# Substitutions at the interface of a minibinder and a DUF3572 domain-containing protein

The target was a DUF3572 domain-containing protein.

Target sequence: MRQDEAEVIGVQALGWIAAKDDLLDVFMGSSGVGLDMMRENAQDPEFLASVLDFLCLDDAWVTEFCESHDLPTDRPMRARQALPGGQQVHWT

Starting binder sequence: PSLEEIARRTEREFEERLRESIDRMLRRAGRENRDGARVEGEIRALAELYRALVRALRARLERAQAQ

In silico complex, binder last:
């Protein structure tokens, strides 16, 4: 998966999280980022990676997000791996 | 689907999600008798977020299409 494609998945995930009042509050509380910072960082690959990290904490969130977007349920993790800090192995 | 089709679907999704969120926020404000200026400020911040998400989406798809 290309990084540009992974960033699209990250943007979609952020919009999905923002629409769920309780989930949005949990994300802001755990990240320390408010709506203004989310707006300012919406194109930052490192920030989008953190959004996907948050989404992937709960299998039910991943499933619901993927069903809403007609994606395979492994897509958010694959997108995360294509973003900064997602690939920890460069041997083999 | 094409990258353009993905963008259009996602933009419609964001518009729908924003509308639904505004409706929920207004209904909650009415039930709880919340300060109208505060509620309006929260709605504006959310709308500005979704506009930034649409811009981010289009920028990525335009970059991918330029190849």
């Amino acid at each position: 998966m290309r990084q540009d494609e992974a960033e699209v998945i990250g943007v979609q995930a952020l919009g999905w999280i923002a629409a769920k009042d309780d989930l949005l509050d949990v994300f802001m509380g755990s990240s320390g980022v408010g709506l203004d910072m989310m707006r300012e960082n919406a194109q930052d690959p490192e920030f989008l990676a953190s959004v996907l990290d948050f989404l992937c904490l709960d299998d039910a969130w991943v499933t619901e997000f993927c069903e809403s977007h007609d994606l395979p349920t492994d897509r958010p993790m694959r997108a995360r791996q294509a973003l900064p800090g997602g690939q920890q192995v460069h041997w083999t | 689907p094409s990258l353009e089709e993905i963008a259009r679907r996602t933009e419609r999704e964001f518009e729908e999600r924003l509308r639904e969120s505004i409706d929920r926020m207004l209904r909650r404000a009415g039930r709880e008798n919340r300060d109208g200026a505060r509620v309006e400020g929260e709605i504006r911040a959310l709308a500005e977020l979704y506009r930034a998400l649409v811009r981010a989406l289009r920028a990525r798809l335009e970059r991918a299409q330029a190849q």

All structures and effects reported here came from computational predictions of the interface, and none was measured.

## Contacts along both binder helices

Owing to R17L and L53M, the complex was predicted to be about as stable as before. On binder helix 1, L17 kept the arginine's contact with target A19 but lost target W16. On helix 2, M53 lay against target V11 and L14, as the leucine had, and also reached G15. Gains and losses may have offset each other. The starting design remained the template, the best design so far and the parent of the next candidate.

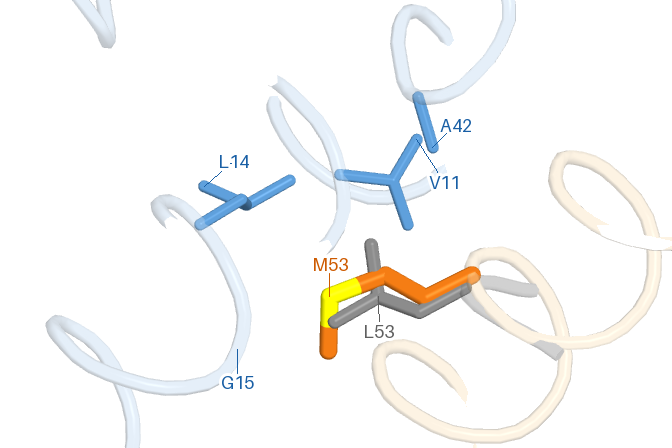
L53M beside target V11, L14, G15 and A42, with the old side chain in gray, the new one in orange and target residues in blue. Throughout, dashed lines are the polar contacts of just the one model drawn; the description keeps to bonds found in a majority of the models.

Introducing F14A and R60K gave a large decline in predicted binding. Binder F14, on helix 1, had covered target V11, Q12 and G15, whereas alanine made no lasting contact. K60, on helix 2, preserved the salt bridge to target E7, which suggested that the missing ring was the more costly change. The template was retained.

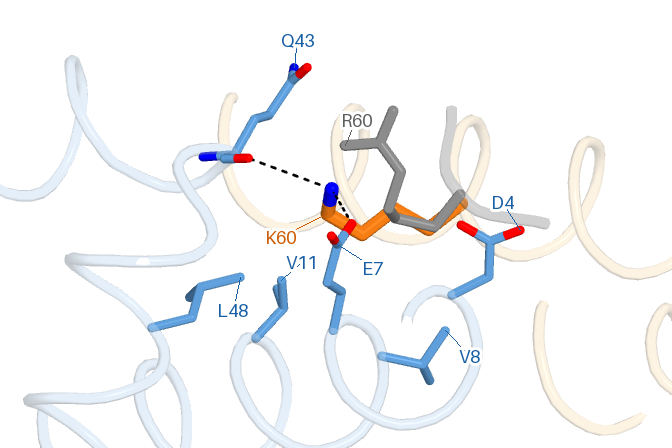
R60K shown with target D4, E7, V8, V11 and Q43.

E48W and Y50A left the binder's modelled hold on the target far looser than the template's. On helix 2, E48 had formed a salt bridge with target R39, while Y50 had rested on target G15 and A18 and hydrogen-bonded to the backbone of G15 and A19. The replacements removed the groups behind those polar interactions, but the candidate could not be placed reliably, so its contacts were unknown.

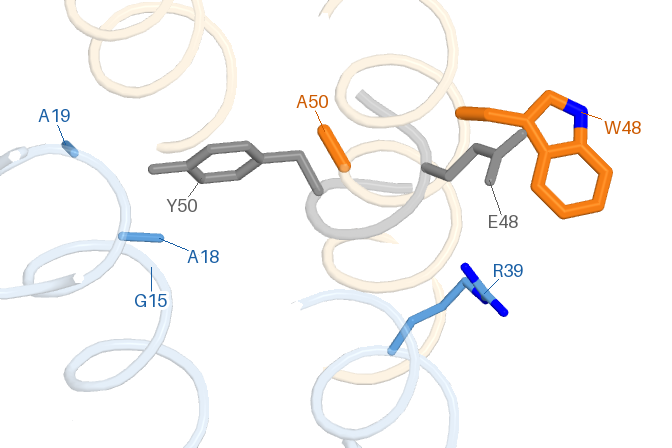
Y50A and E48W overlaid on the earlier design's pose, with target G15, A18, A19 and R39.

Our calculations indicated that F14V with R60I disfavored complex formation. Valine, like alanine, did not maintain the contacts of binder F14, probably because it was too short. I60 exchanged the salt bridge to target E7 for packing against D4, E7 and V8, and binder E13 lost its contact with target H69. Neither substitution was kept.

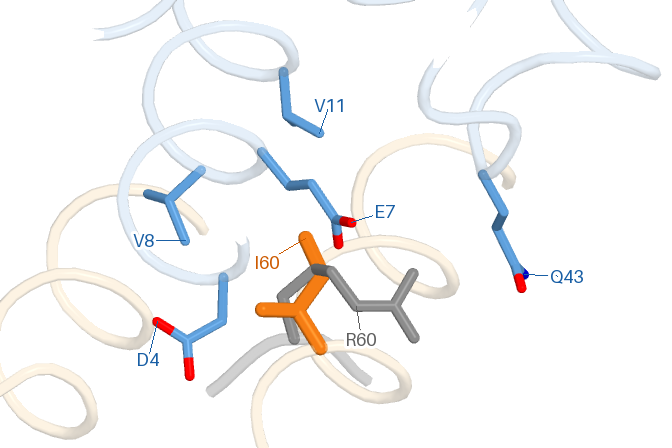
R60I among target D4, E7, V8, V11 and Q43.

Owing to R17W and A59S, the predicted complex weakened greatly. W17 touched target G15 in addition to W16 and A19, while position 59 on helix 2 went from grazing target Q43 to having no steady partner. Binder Y50 no longer packed against target G15, so the bulky indole may have intruded on its site, although the contacts did not clearly account for so large a decline.

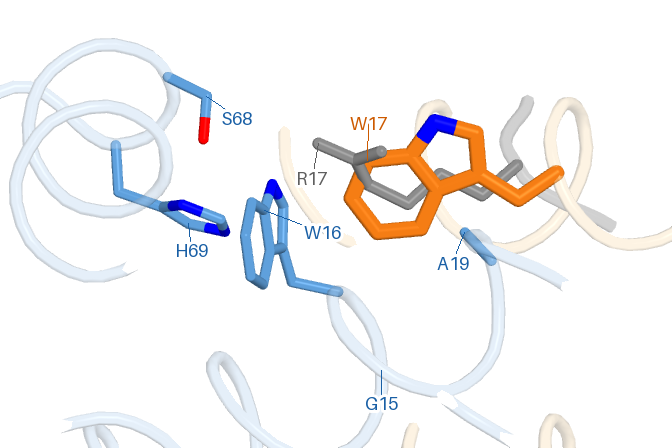
R17W near target G15, W16, A19, S68 and H69.

Introducing F14V and R24E produced a steep fall in predicted binding, and no dependable bound arrangement emerged. Binder R24, on helix 1, had formed a salt bridge with target D21 and a hydrogen bond to the backbone of target A19. A glutamate there would face a like charge, plausibly compounding the removal of the F14 ring.

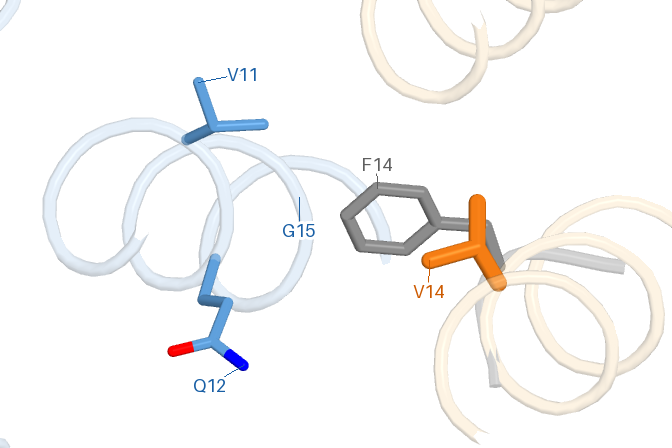
F14V opposite target V11, Q12 and G15.

R24M and L57F left the computed hold much looser than that of the template. M24 still touched target D21 but supplied neither the salt bridge nor the backbone hydrogen bond. On helix 2, F57 extended the leucine's contact with target V8 to V11 and Q12, while binder L61 lost its packing on V8. Lost polar interactions, crowding by the new ring, or both could have been responsible.

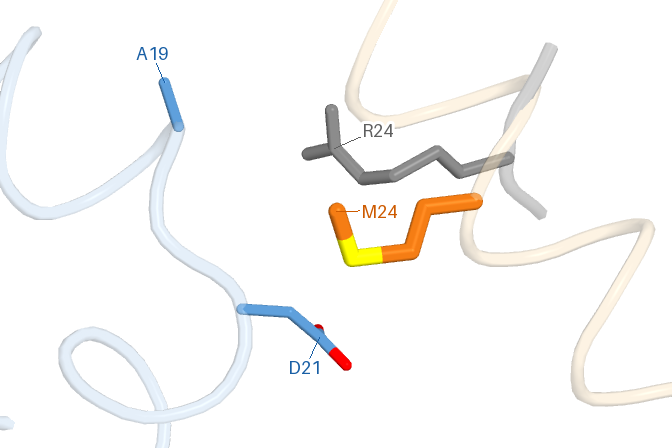
R24M alongside target A19 and D21.

Our calculations indicated that R17Y with R60A favored complex formation, and this candidate became the template. Y17 kept the contacts with target W16 and A19 and added G15, where the absence of a side chain can let a flat ring approach closely. Unlike in the W17 candidate, binder Y50 stayed against target G15, although it lost A18. A60 only brushed target D4, E7 and V8, so the former salt bridge to E7 appeared dispensable here. The gain could not be assigned to either substitution alone.

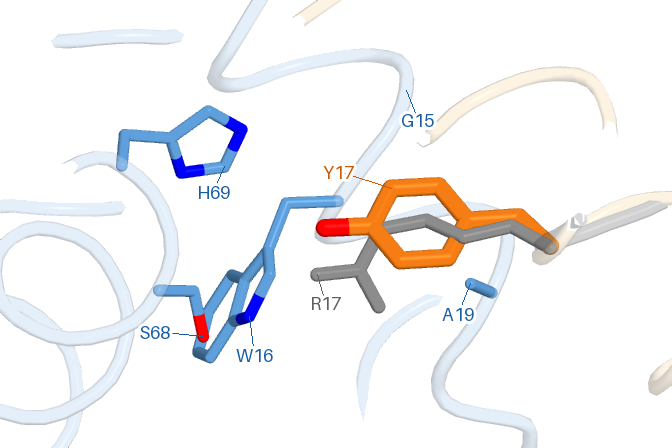
R17Y with target G15, W16, A19, S68 and H69.

## The helix 2 face and the binder's C-terminus

Owing to E48W and Q67Y, the modelled complex weakened relative to the new template. Binder E48 had only skimmed target R39 in this template, and tryptophan now packed against it. At the C-terminus, Y67 stayed against target R2 but lost the glutamine's hydrogen bonds to R2 and D4. The added aromatic surface apparently did not repay the loss of those polar contacts.

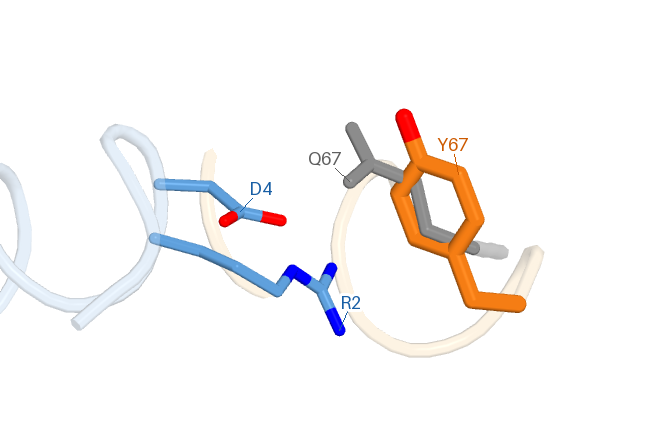
Q67Y next to target R2 and D4.

Introducing F14Y and L49E brought a large drop in expected binding, with no trustworthy placement of the binder. L49, on helix 2, had lain against target M38 and R39. Although glutamate might pair with that arginine, it would also carry a charge into largely nonpolar surroundings. Any such cost could not be separated from that of adding a hydroxyl to binder F14.

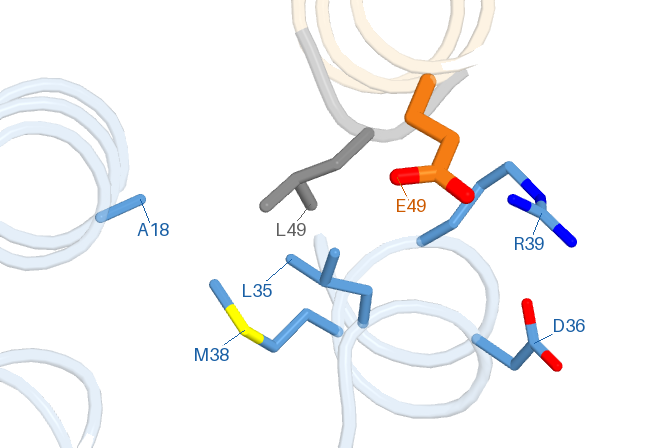
L49E shown with target A18, L35, D36, M38 and R39.

F14Q and L49W left the predicted grip on the target far looser than the template's. W49 reached beyond target M38 and R39 to L14, A18 and L35, but Q14 kept only a faint contact with target G15. Binder Y17 also lost target W16, and binder Y50 lost its packing and hydrogen bond at target G15. Broader contact at one position thus coincided with losses across the neighboring aromatic cluster.

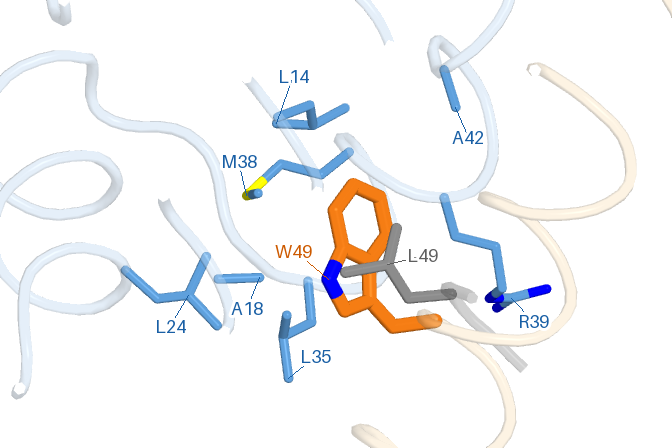
L49W amid target L14, A18, L35, M38 and R39.

Our calculations indicated that L49F with A56D strongly disfavored complex formation. F49 added target L14, A18 and L35 to the leucine's contacts, and D56, further along helix 2, touched target A42 and Q43 just as alanine had. The contacts therefore did not explain the result. One possibility was that aspartate was partly shielded from water without a compensating positive charge.

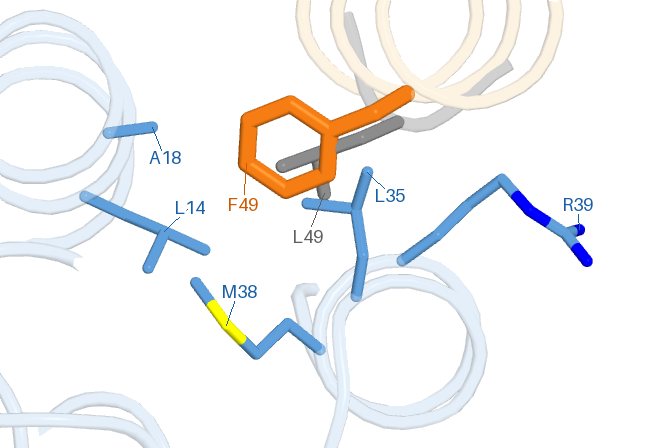
L49F facing target L14, A18, L35, M38 and R39.

Owing to L49I and Y50R, the computed complex weakened sharply, and its geometry became too uncertain to assign contacts. Isoleucine preserved the nonpolar character of binder position 49 while changing its branching. Arginine replaced a ring that had lain on target G15 and hydrogen-bonded to the target backbone. Together with the Y50A candidate, this suggested a need for the tyrosine, although Y50 was never changed alone.

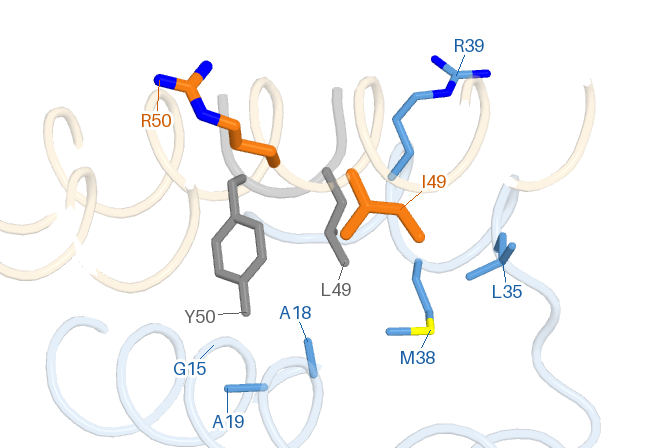
L49I and Y50R with target G15, A18, A19, L35, M38 and R39.

## The rim and the aromatic center

Introducing I6N and A52E gave no appreciable shift in predicted binding. Near the start of helix 1, I6 had made only glancing contact with target V8 and Q12, whereas N6 hydrogen-bonded to Q12 and the backbone of target H69. On helix 2, E52 stayed against target R39 and gained a hydrogen bond to Q43. These bonds may have done little more than replace bonds to water, and the template was unchanged.

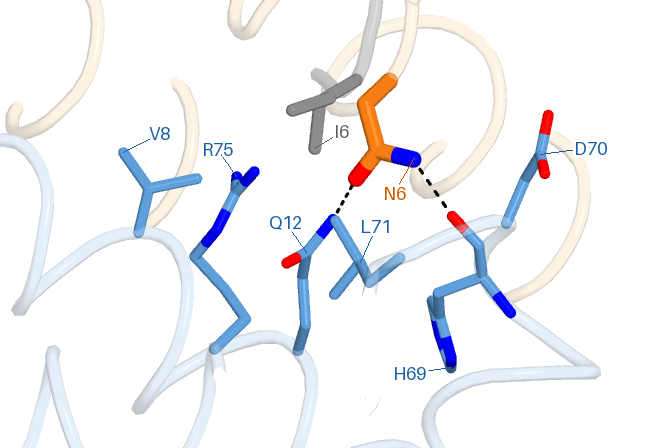
I6N near target V8, Q12, H69 and D70.

F14Y and A45Y left the modelled hold far looser than in the template. Y14 remained on target V11 and G15 and hydrogen-bonded to the V11 backbone, but no longer packed on Q12. On helix 2, Y45 contacted target L35 as alanine had, and binder R63 lost its salt bridge to target D4. Burial of the hydroxyl at position 14 or the extra bulk at position 45 may have strained the fit.

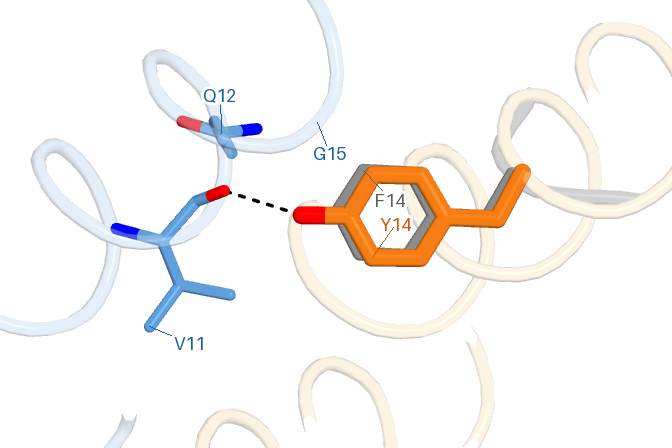
F14Y beside target V11, Q12 and G15.

Our calculations indicated that L49F with A64V favored complex formation, and both substitutions were carried into the template. F49 again spread from target M38 and R39 onto the nonpolar L14, A18 and L35, and binder L46 gained contact with L35. Near the end of helix 2, V64 packed against target D4 and E5, which alanine had scarcely reached. Because F49 had the same partners when paired with A56D, the aspartate was the likelier cause of that earlier decline. The separate contributions of F49 and V64 remained unresolved.

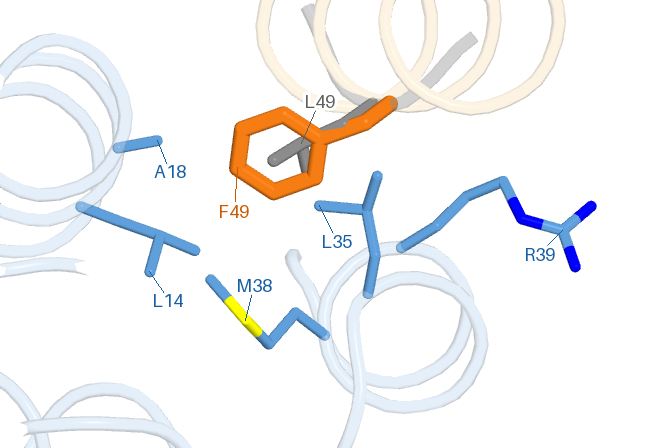
L49F among target L14, A18, L35, M38 and R39.

Owing to Y17W and V64A, the predicted complex became much weaker than the template. W17 lost target G15 and W16, instead lying on A18 and A19 and hydrogen-bonding to the A18 backbone. Binder Y50 lost its interactions with target G15, and binder R24 its hydrogen bond to target A19. A64 retained target D4 but not E5. Both W17 candidates had disturbed Y50, which suggested that the indole was too large for this site, although the reversal at position 64 may also have contributed.

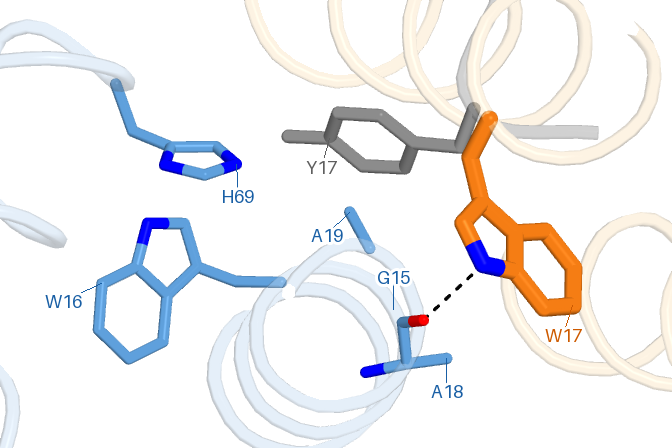
Y17W shown with target G15, W16, A18, A19 and H69.

## The interface as a whole

The best design carried R17Y, L49F, R60A and A64V. It was predicted to bind far better than the starting design, and its interface was modelled with confidence.

Final binder sequence: PSLEEIARRTEREFEEYLRESIDRMLRRAGRENRDGARVEGEIRALAEFYRALVRALRAALERVQAQ

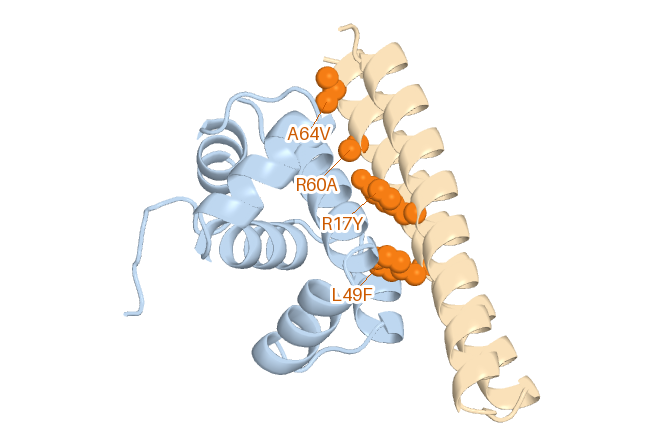
The final complex, with the target in pale blue, the binder in pale orange and the side chains that differ from the start as orange spheres.

The predictions favored a binder with closely fitted aromatic rings around the target helix spanning V11 to A19. Binder F14 covered target V11 and G15, Y17 covered G15, W16 and A19, and Y50 hydrogen-bonded to the backbone of G15 and A19. Binder F49 bridged from target L14 and A18 to L35, M38 and R39, with the nonpolar L53 and small A56 continuing the contact along helix 2.

Toward the edges, the favored design kept binder R24 against target D21, R63 against target D4 and E7, and Q67 hydrogen-bonded to target R2 and D4. Alanine sufficed at binder position 60, and valine fitted at 64.

Because substitutions came in pairs, the features to avoid were inferred. The predictions disfavored candidates that replaced binder F14, Y50 or R24, placed tryptophan at 17, or put an acidic residue at 49 or 56. Added contacts alone did not ensure better predicted binding, particularly when they came with losses around target G15.